Our target is the damage-inducible protein DinB from Chloroflexota, or possibly one domain of it. The site combines a face of helices with a pair of strands and nearby loops, offering aromatic and aliphatic patches among many polar side chains.

Target sequence: MTMQSHYQTLFAYHWHTTQRLLALVEKVAETAVLPTCHQTLSHLLSTDYSYRTALETGQQPAHLAADQFPTLNNLKTGFLEEQSKWSTLLASLNDDDIAGSADLTTLRGHTISFPRWRILQQVLLHGMQHHAELAQLLTEQGHSPGDLDFIFFQG

We start from this 83-residue minibinder: MEDLLLDMADTLGQAVDSVAFRGSKRRKRRLRRRIQRAKEMVESGADSSEVIELLKSIHEEVAAVKDDGWWSLAFREVLKLAQ

Every structure and binding effect we discuss comes from a prediction model, with no laboratory measurement behind it.

At the outset, the binder's first helix lies along the target's Thr106 to His110. Its fourth helix sets Trp70 against the target's Tyr51, Ala54 and neighbors, and continues along the strands.

## Mutant 1: L73M

We begin with binder Leu73, which rests on target Phe114. With L73M, predicted binding is about the same. Methionine keeps that contact, so either flexible hydrophobic side chain seems to serve. We keep the starting design.

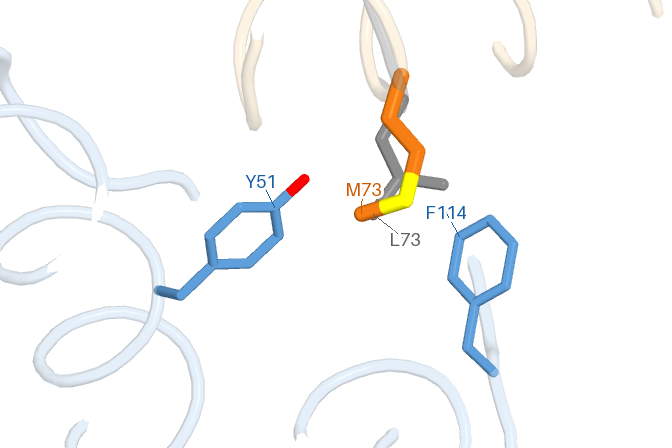
L73M near target Tyr51 and Phe114, with the old side chain gray, the new one orange and target residues blue. Only one of the repeated predictions is pictured each time, with dashes for its possible hydrogen bonds; the discussion ignores those that don't recur across predictions.

## Mutant 2: D10V, D68T, L73W, E77M

Binder Asp10 forms a salt bridge with target Arg108, Asp68 grazes His43 and His126, Leu73 touches Phe114, and Glu77 touches Ile112. Replacing all four underperforms in silico. Trp73 spreads onto the target's Leu104 and Ile112, Met77 stays on Ile112, and Thr68 finds no steady partner. Val10 meets Leu107 but cannot pair with a charge, one plausible cost among several.

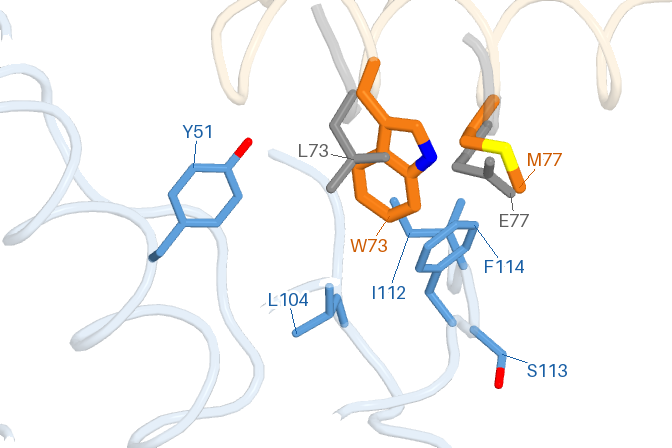
L73W and E77M near target Leu104, Ile112 and Phe114.

## Mutant 3: D3Y, L6I, A74Y

Binder Leu6 leans on target Arg108, while Asp3 only brushes Arg108 and His110, and Ala74 brushes Gln60 and Ile112. This mutant is predicted to bind far worse. No reliable pose emerges; tyrosine may crowd position 74, but we cannot separate the edits.

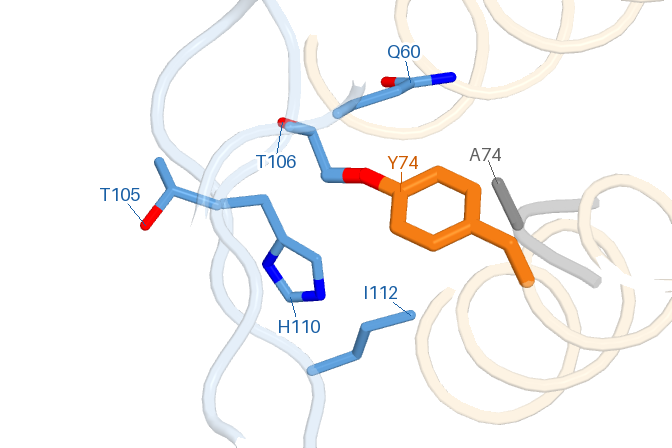
A74Y near target Gln60, Thr106 and Ile112.

## Mutant 4: D7T

Binder Asp7 hydrogen-bonds to the target's Thr106, His110 and Arg108 backbone. D7T is predicted to destabilize the complex. Threonine still touches Thr106 and Arg108, but all those hydrogen bonds vanish. This loop probably needs the carboxylate, whose two oxygens can accept several bonds at once.

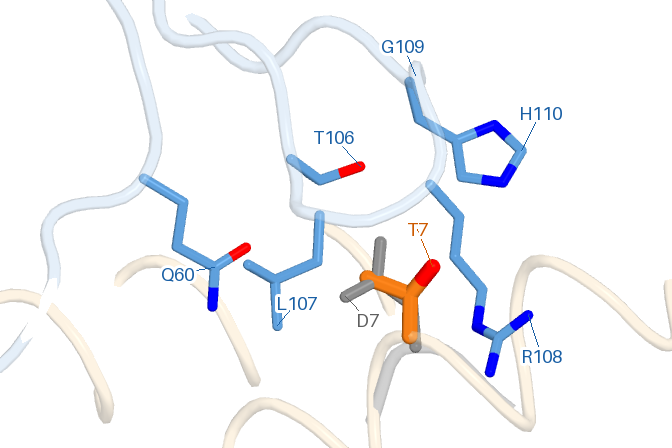
D7T beside target Thr106, Arg108 and His110.

## Mutant 5: L4F

Binder Leu4 sits against target His110. Putting phenylalanine there makes little difference in silico. The ring touches the same histidine, apparently gaining nothing from its extra size. The starting design is still the best design so far.

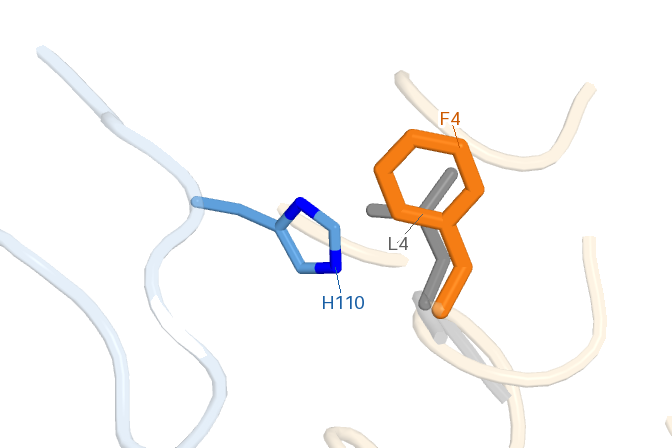
L4F beside target His110.

## Mutant 6: L6W, D7Y, S18H, W70K

Binder Leu6 and Asp7 hold the target's Arg108 loop, Ser18 touches His63, and Trp70 contacts Tyr51, Ala54, Gln60, Pro61, Leu104 and Phe114. The mutant underperforms badly in silico, and its placement is uncertain. Losing the Asp7 carboxylate while putting a charge on a largely hydrophobic patch could explain this, though neither is tested alone here.

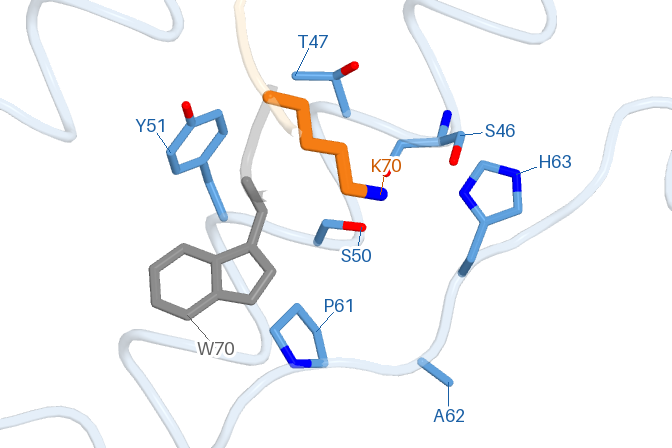
W70K laid onto the earlier design's pose, near target Ser50, Tyr51 and Pro61.

## Mutant 7: L4P

We return to binder Leu4, on target His110. L4P is predicted to bind better and becomes the best design so far. Proline keeps the contact, while binder Met1 now reaches His110 and Glu2 forms a salt bridge with target Arg108. Proline is often comfortable in a helix's first turn, and may reposition this tip.

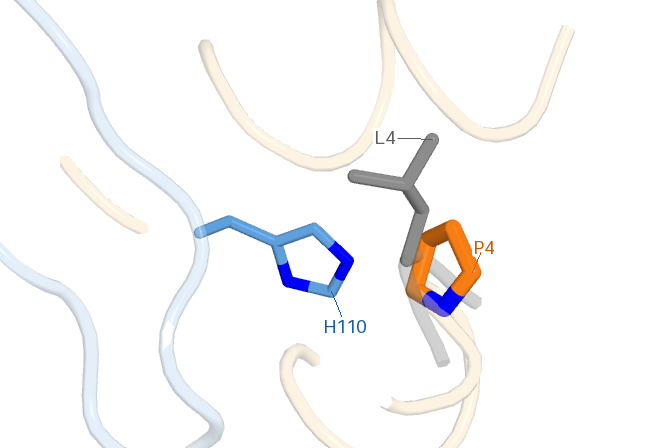
L4P beside target His110.

## Mutant 8: E2K, T11N, D68H

In the Pro4 design, binder Glu2 pairs with target Arg108, Thr11 hydrogen-bonds to Gln60, and Asp68 to Gln122. These edits are predicted to weaken binding. Asn11 keeps its bond, but His68 only skims Gln122 and His126, and Lys2 leaves Arg108 for Gly109. Charge reversal beside an arginine is a likely contributor.

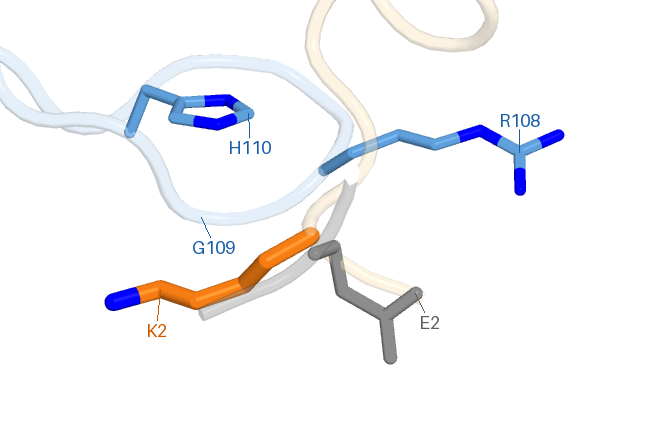
E2K near target Arg108, Gly109 and His110.

## Mutant 9: E2Q, L6P, K66E

Binder Glu2 and Leu6 both contact target Arg108, and Lys66 scarcely reaches His63. Together, the edits are predicted to destabilize the complex severely. Glu66 gains a hydrogen bond to target His43, but Gln2 loses the salt bridge and Pro6 hardly touches Arg108. A proline deeper in the helix may also distort it.

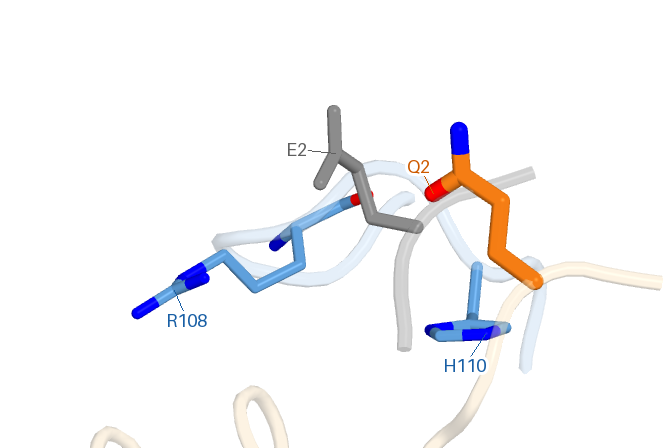
E2Q near target Arg108 and His110.

## Mutant 10: P4Q, L6Q, A15D, D68I

Binder Pro4 touches target His110, Leu6 touches Arg108, and Asp68 bonds to Gln122; Ala15 has no regular partner. The mutant is predicted to bind much worse. Without a dependable pose, the contacts cannot tell us which edit matters.

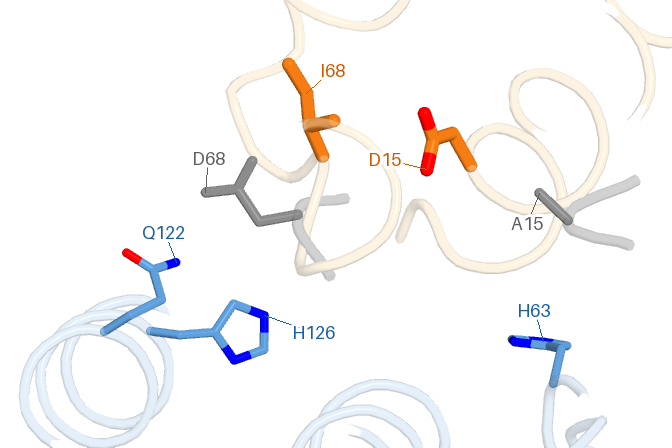
D68I and A15D with target His63, Gln122 and His126.

## Mutant 11: A74D

Binder Ala74 lies just within reach of target Gln60 and Ile112. A74D alone underperforms by a wide margin in silico, leaving no credible pose. A carboxylate probably pays heavily for shedding water so close to the hydrophobic strand surface.

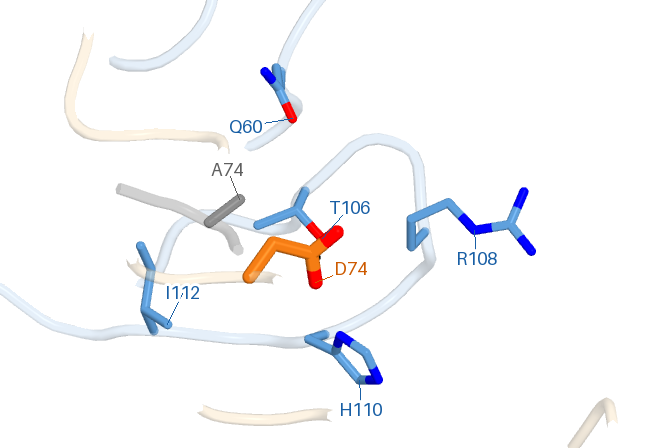
A74D near target Gln60, Thr106 and Ile112.

## Mutant 12: L6K, D7N, S18G

Binder Leu6 and Asp7 engage the target's Arg108 loop, and Ser18 rests on His63. Predicted binding falls sharply, and the model cannot place the binder with confidence. Adding a positive charge and removing a negative one beside Arg108 may be responsible, although glycine could also loosen the binder's loop.

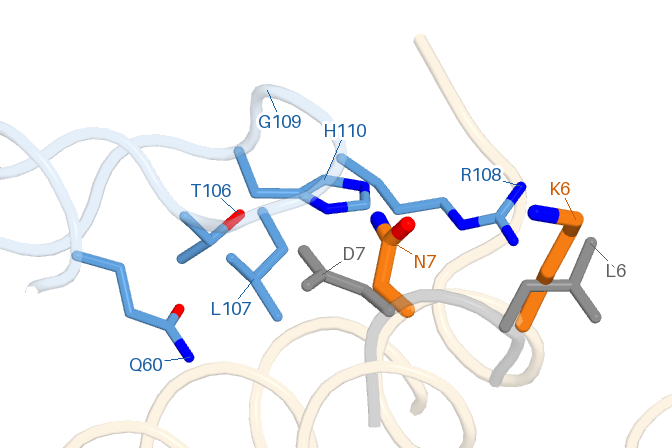
D7N and L6K laid onto the earlier design's pose, near target Thr106, Arg108 and His110.

## Mutant 13: Q14R

Binder Gln14 lies against target His63. Q14R is predicted to destabilize the complex greatly. With no trustworthy pose, we can only infer that arginine is too long, or its charge unwelcome, beside this loop.

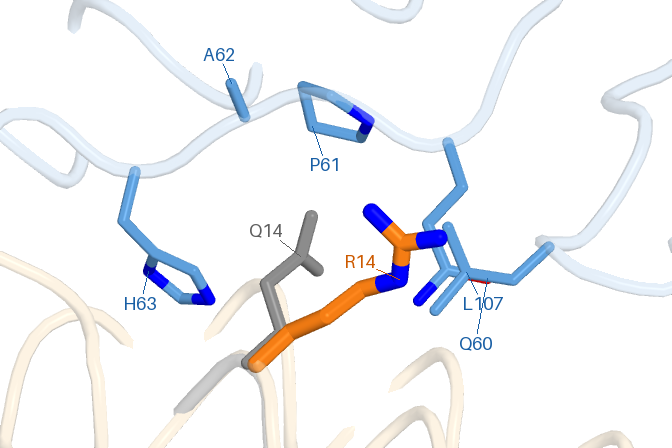
Q14R laid onto the earlier design's pose, near target Gln60, His63 and Leu107.

## Mutant 14: Q14S, L73M, A74I

Binder Gln14 touches target His63, Leu73 touches Phe114, and Ala74 grazes Gln60 and Ile112. This combination underperforms in silico. Met73 adds target Tyr51 and Ile74 settles onto Gln60 and Ile112, but Ser14 hardly reaches His63. Serine may be too short, though the edits are not separated.

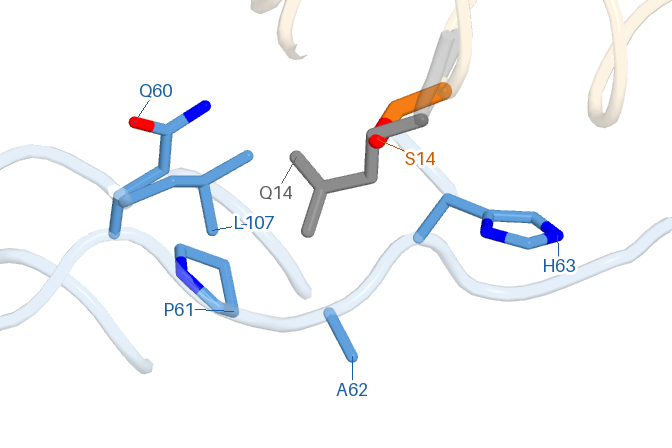
Q14S near target Gln60, His63 and Leu107.

## Mutant 15: L73M

We now try L73M by itself in the Pro4 design, where binder Leu73 still meets target Phe114. Predicted binding is essentially unchanged. Methionine keeps the contact while binder Trp70 trades some packing for hydrogen bonds, again suggesting a tolerant position. Leucine stays.

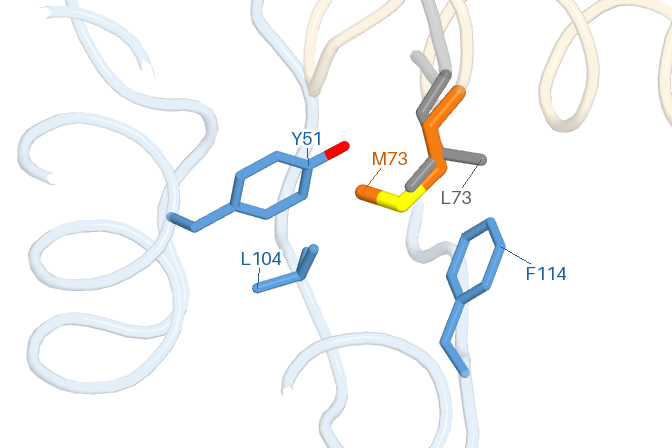
L73M near target Tyr51, Leu104 and Phe114.

## Mutant 16: P4L, W70F, L81M

Binder Pro4 and Leu81 both touch target His110, and Trp70 covers Ser50, Tyr51, Ala54, Pro61 and Leu104. The mutant outperforms the best design so far in silico, so we carry all three edits forward.

Phe70 keeps those partners and adds Gln60, and Met81 extends to Ile112. Leu4 stays on His110, and binder Asp3 takes over from Glu2 in pairing with target Arg108. Since proline earlier beat leucine at position 4, the gain may come from a snugger fourth helix, but neither edit there is isolated.

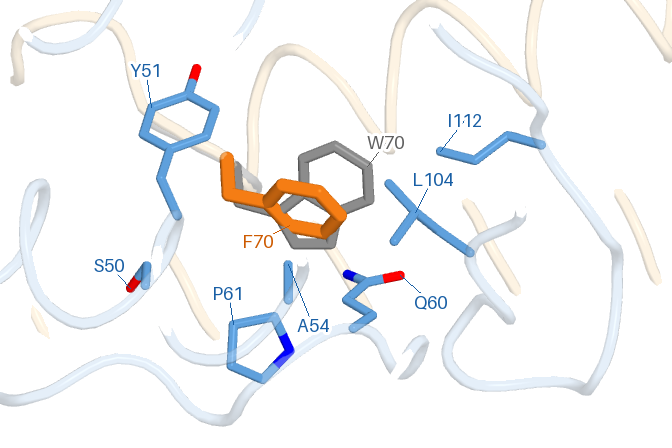
W70F among target Tyr51, Ala54, Gln60 and Pro61.

## Mutant 17: L6E, S18H, K66N, M81K

Binder Leu6 touches target Arg108, Ser18 bonds to His63, Lys66 skims His43 and His63, and Met81 covers His110 and Ile112. The mutant is predicted to bind worse. Yet Glu6 forms a salt bridge with Arg108, and His18 bonds to the target's His43, Ser46 and Thr47. Asn66 remains marginal, and Lys81 swaps its packing for a bond to the Thr111 backbone. The new polar contacts may not repay the lost packing and the lost Asp3 salt bridge.

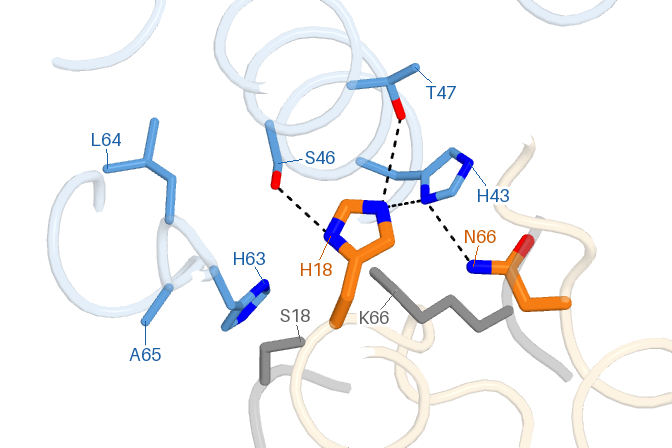
S18H and K66N near target His43, Ser46, Thr47 and His63.

## Mutant 18: D17E, G69P, W71N, A74I

Binder Asp17 and Trp71 have no steady partners, Gly69 grazes target Thr47 and Tyr51, and Ala74 now touches Gln60. These edits are predicted to stabilize the complex, giving a new best design so far.

Glu17 reaches the target's His63, Pro69 meets Gln122, Asn71 brushes Gln60, and Ile74 contacts Gln60, Leu104 and Ile112. Binder Gln14 also gains bonds to the target backbone at Pro61 and His63. Proline may steady the start of the fourth helix, but the credit belongs to the group.

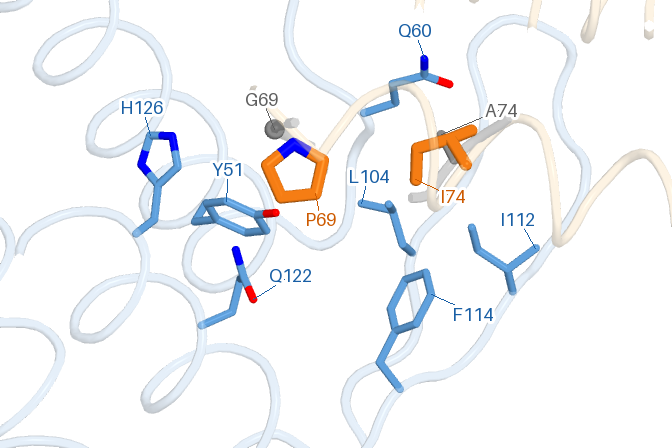
A74I and G69P near target Gln60, Leu104, Ile112 and Gln122.

## Mutant 19: I74S

Binder Ile74 nestles against target Gln60, Leu104 and Ile112. With serine instead, the mutant performs about equally in silico, and we keep isoleucine. Ser74 gives up the packing and hydrogen-bonds to Gln60. Isoleucine therefore seems unnecessary for the previous gain, and the earlier trouble with aspartate probably reflects charge more than polarity.

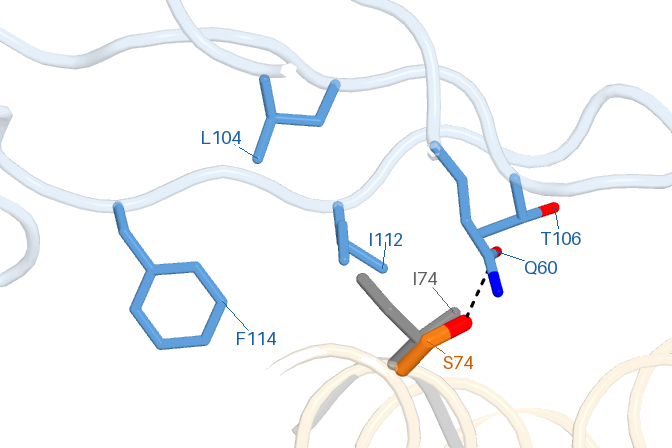
I74S near target Gln60, Leu104 and Ile112.

## What this target wants

The overall best is mutant 18, predicted to bind far better than the start, with a confidently modelled interface. It carries D17E, G69P, W70F, W71N, A74I and L81M.

Final sequence: MEDLLLDMADTLGQAVESVAFRGSKRRKRRLRRRIQRAKEMVESGADSSEVIELLKSIHEEVAAVKDDPFNSLIFREVLKMAQ

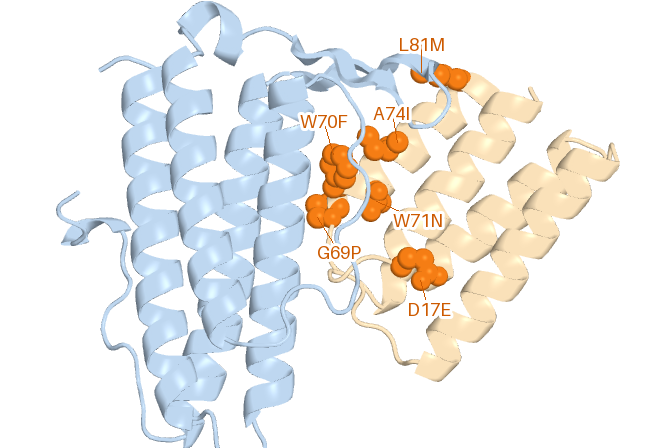
The final complex, with the target pale blue, the binder pale orange and side chains that differ from the start as orange spheres.

On the binder's first helix, the predictions favor Asp7 bonded into the target's Thr106 to His110 loop, and glutamine at 14 beside His63. Leu6 and Asp10 also seem worth keeping against target Arg108, although they were changed only in combinations. In the final model, the following loop adds hydrogen bonds, and binder Arg22 pairs with target Glu133.

On the fourth helix, they favor an aromatic ring at 70 against target Tyr51 and Ala54, and leucine or methionine at 73 on Phe114. Position 74 accepts a modest, uncharged side chain, while Pro69 and Met81 belong to favorable combinations.

The predictions argue most clearly against aspartate at 74, arginine at 14 and threonine at 7, and more tentatively against lysine at 70 or near target Arg108. Extra contacts alone do not guarantee better predicted binding.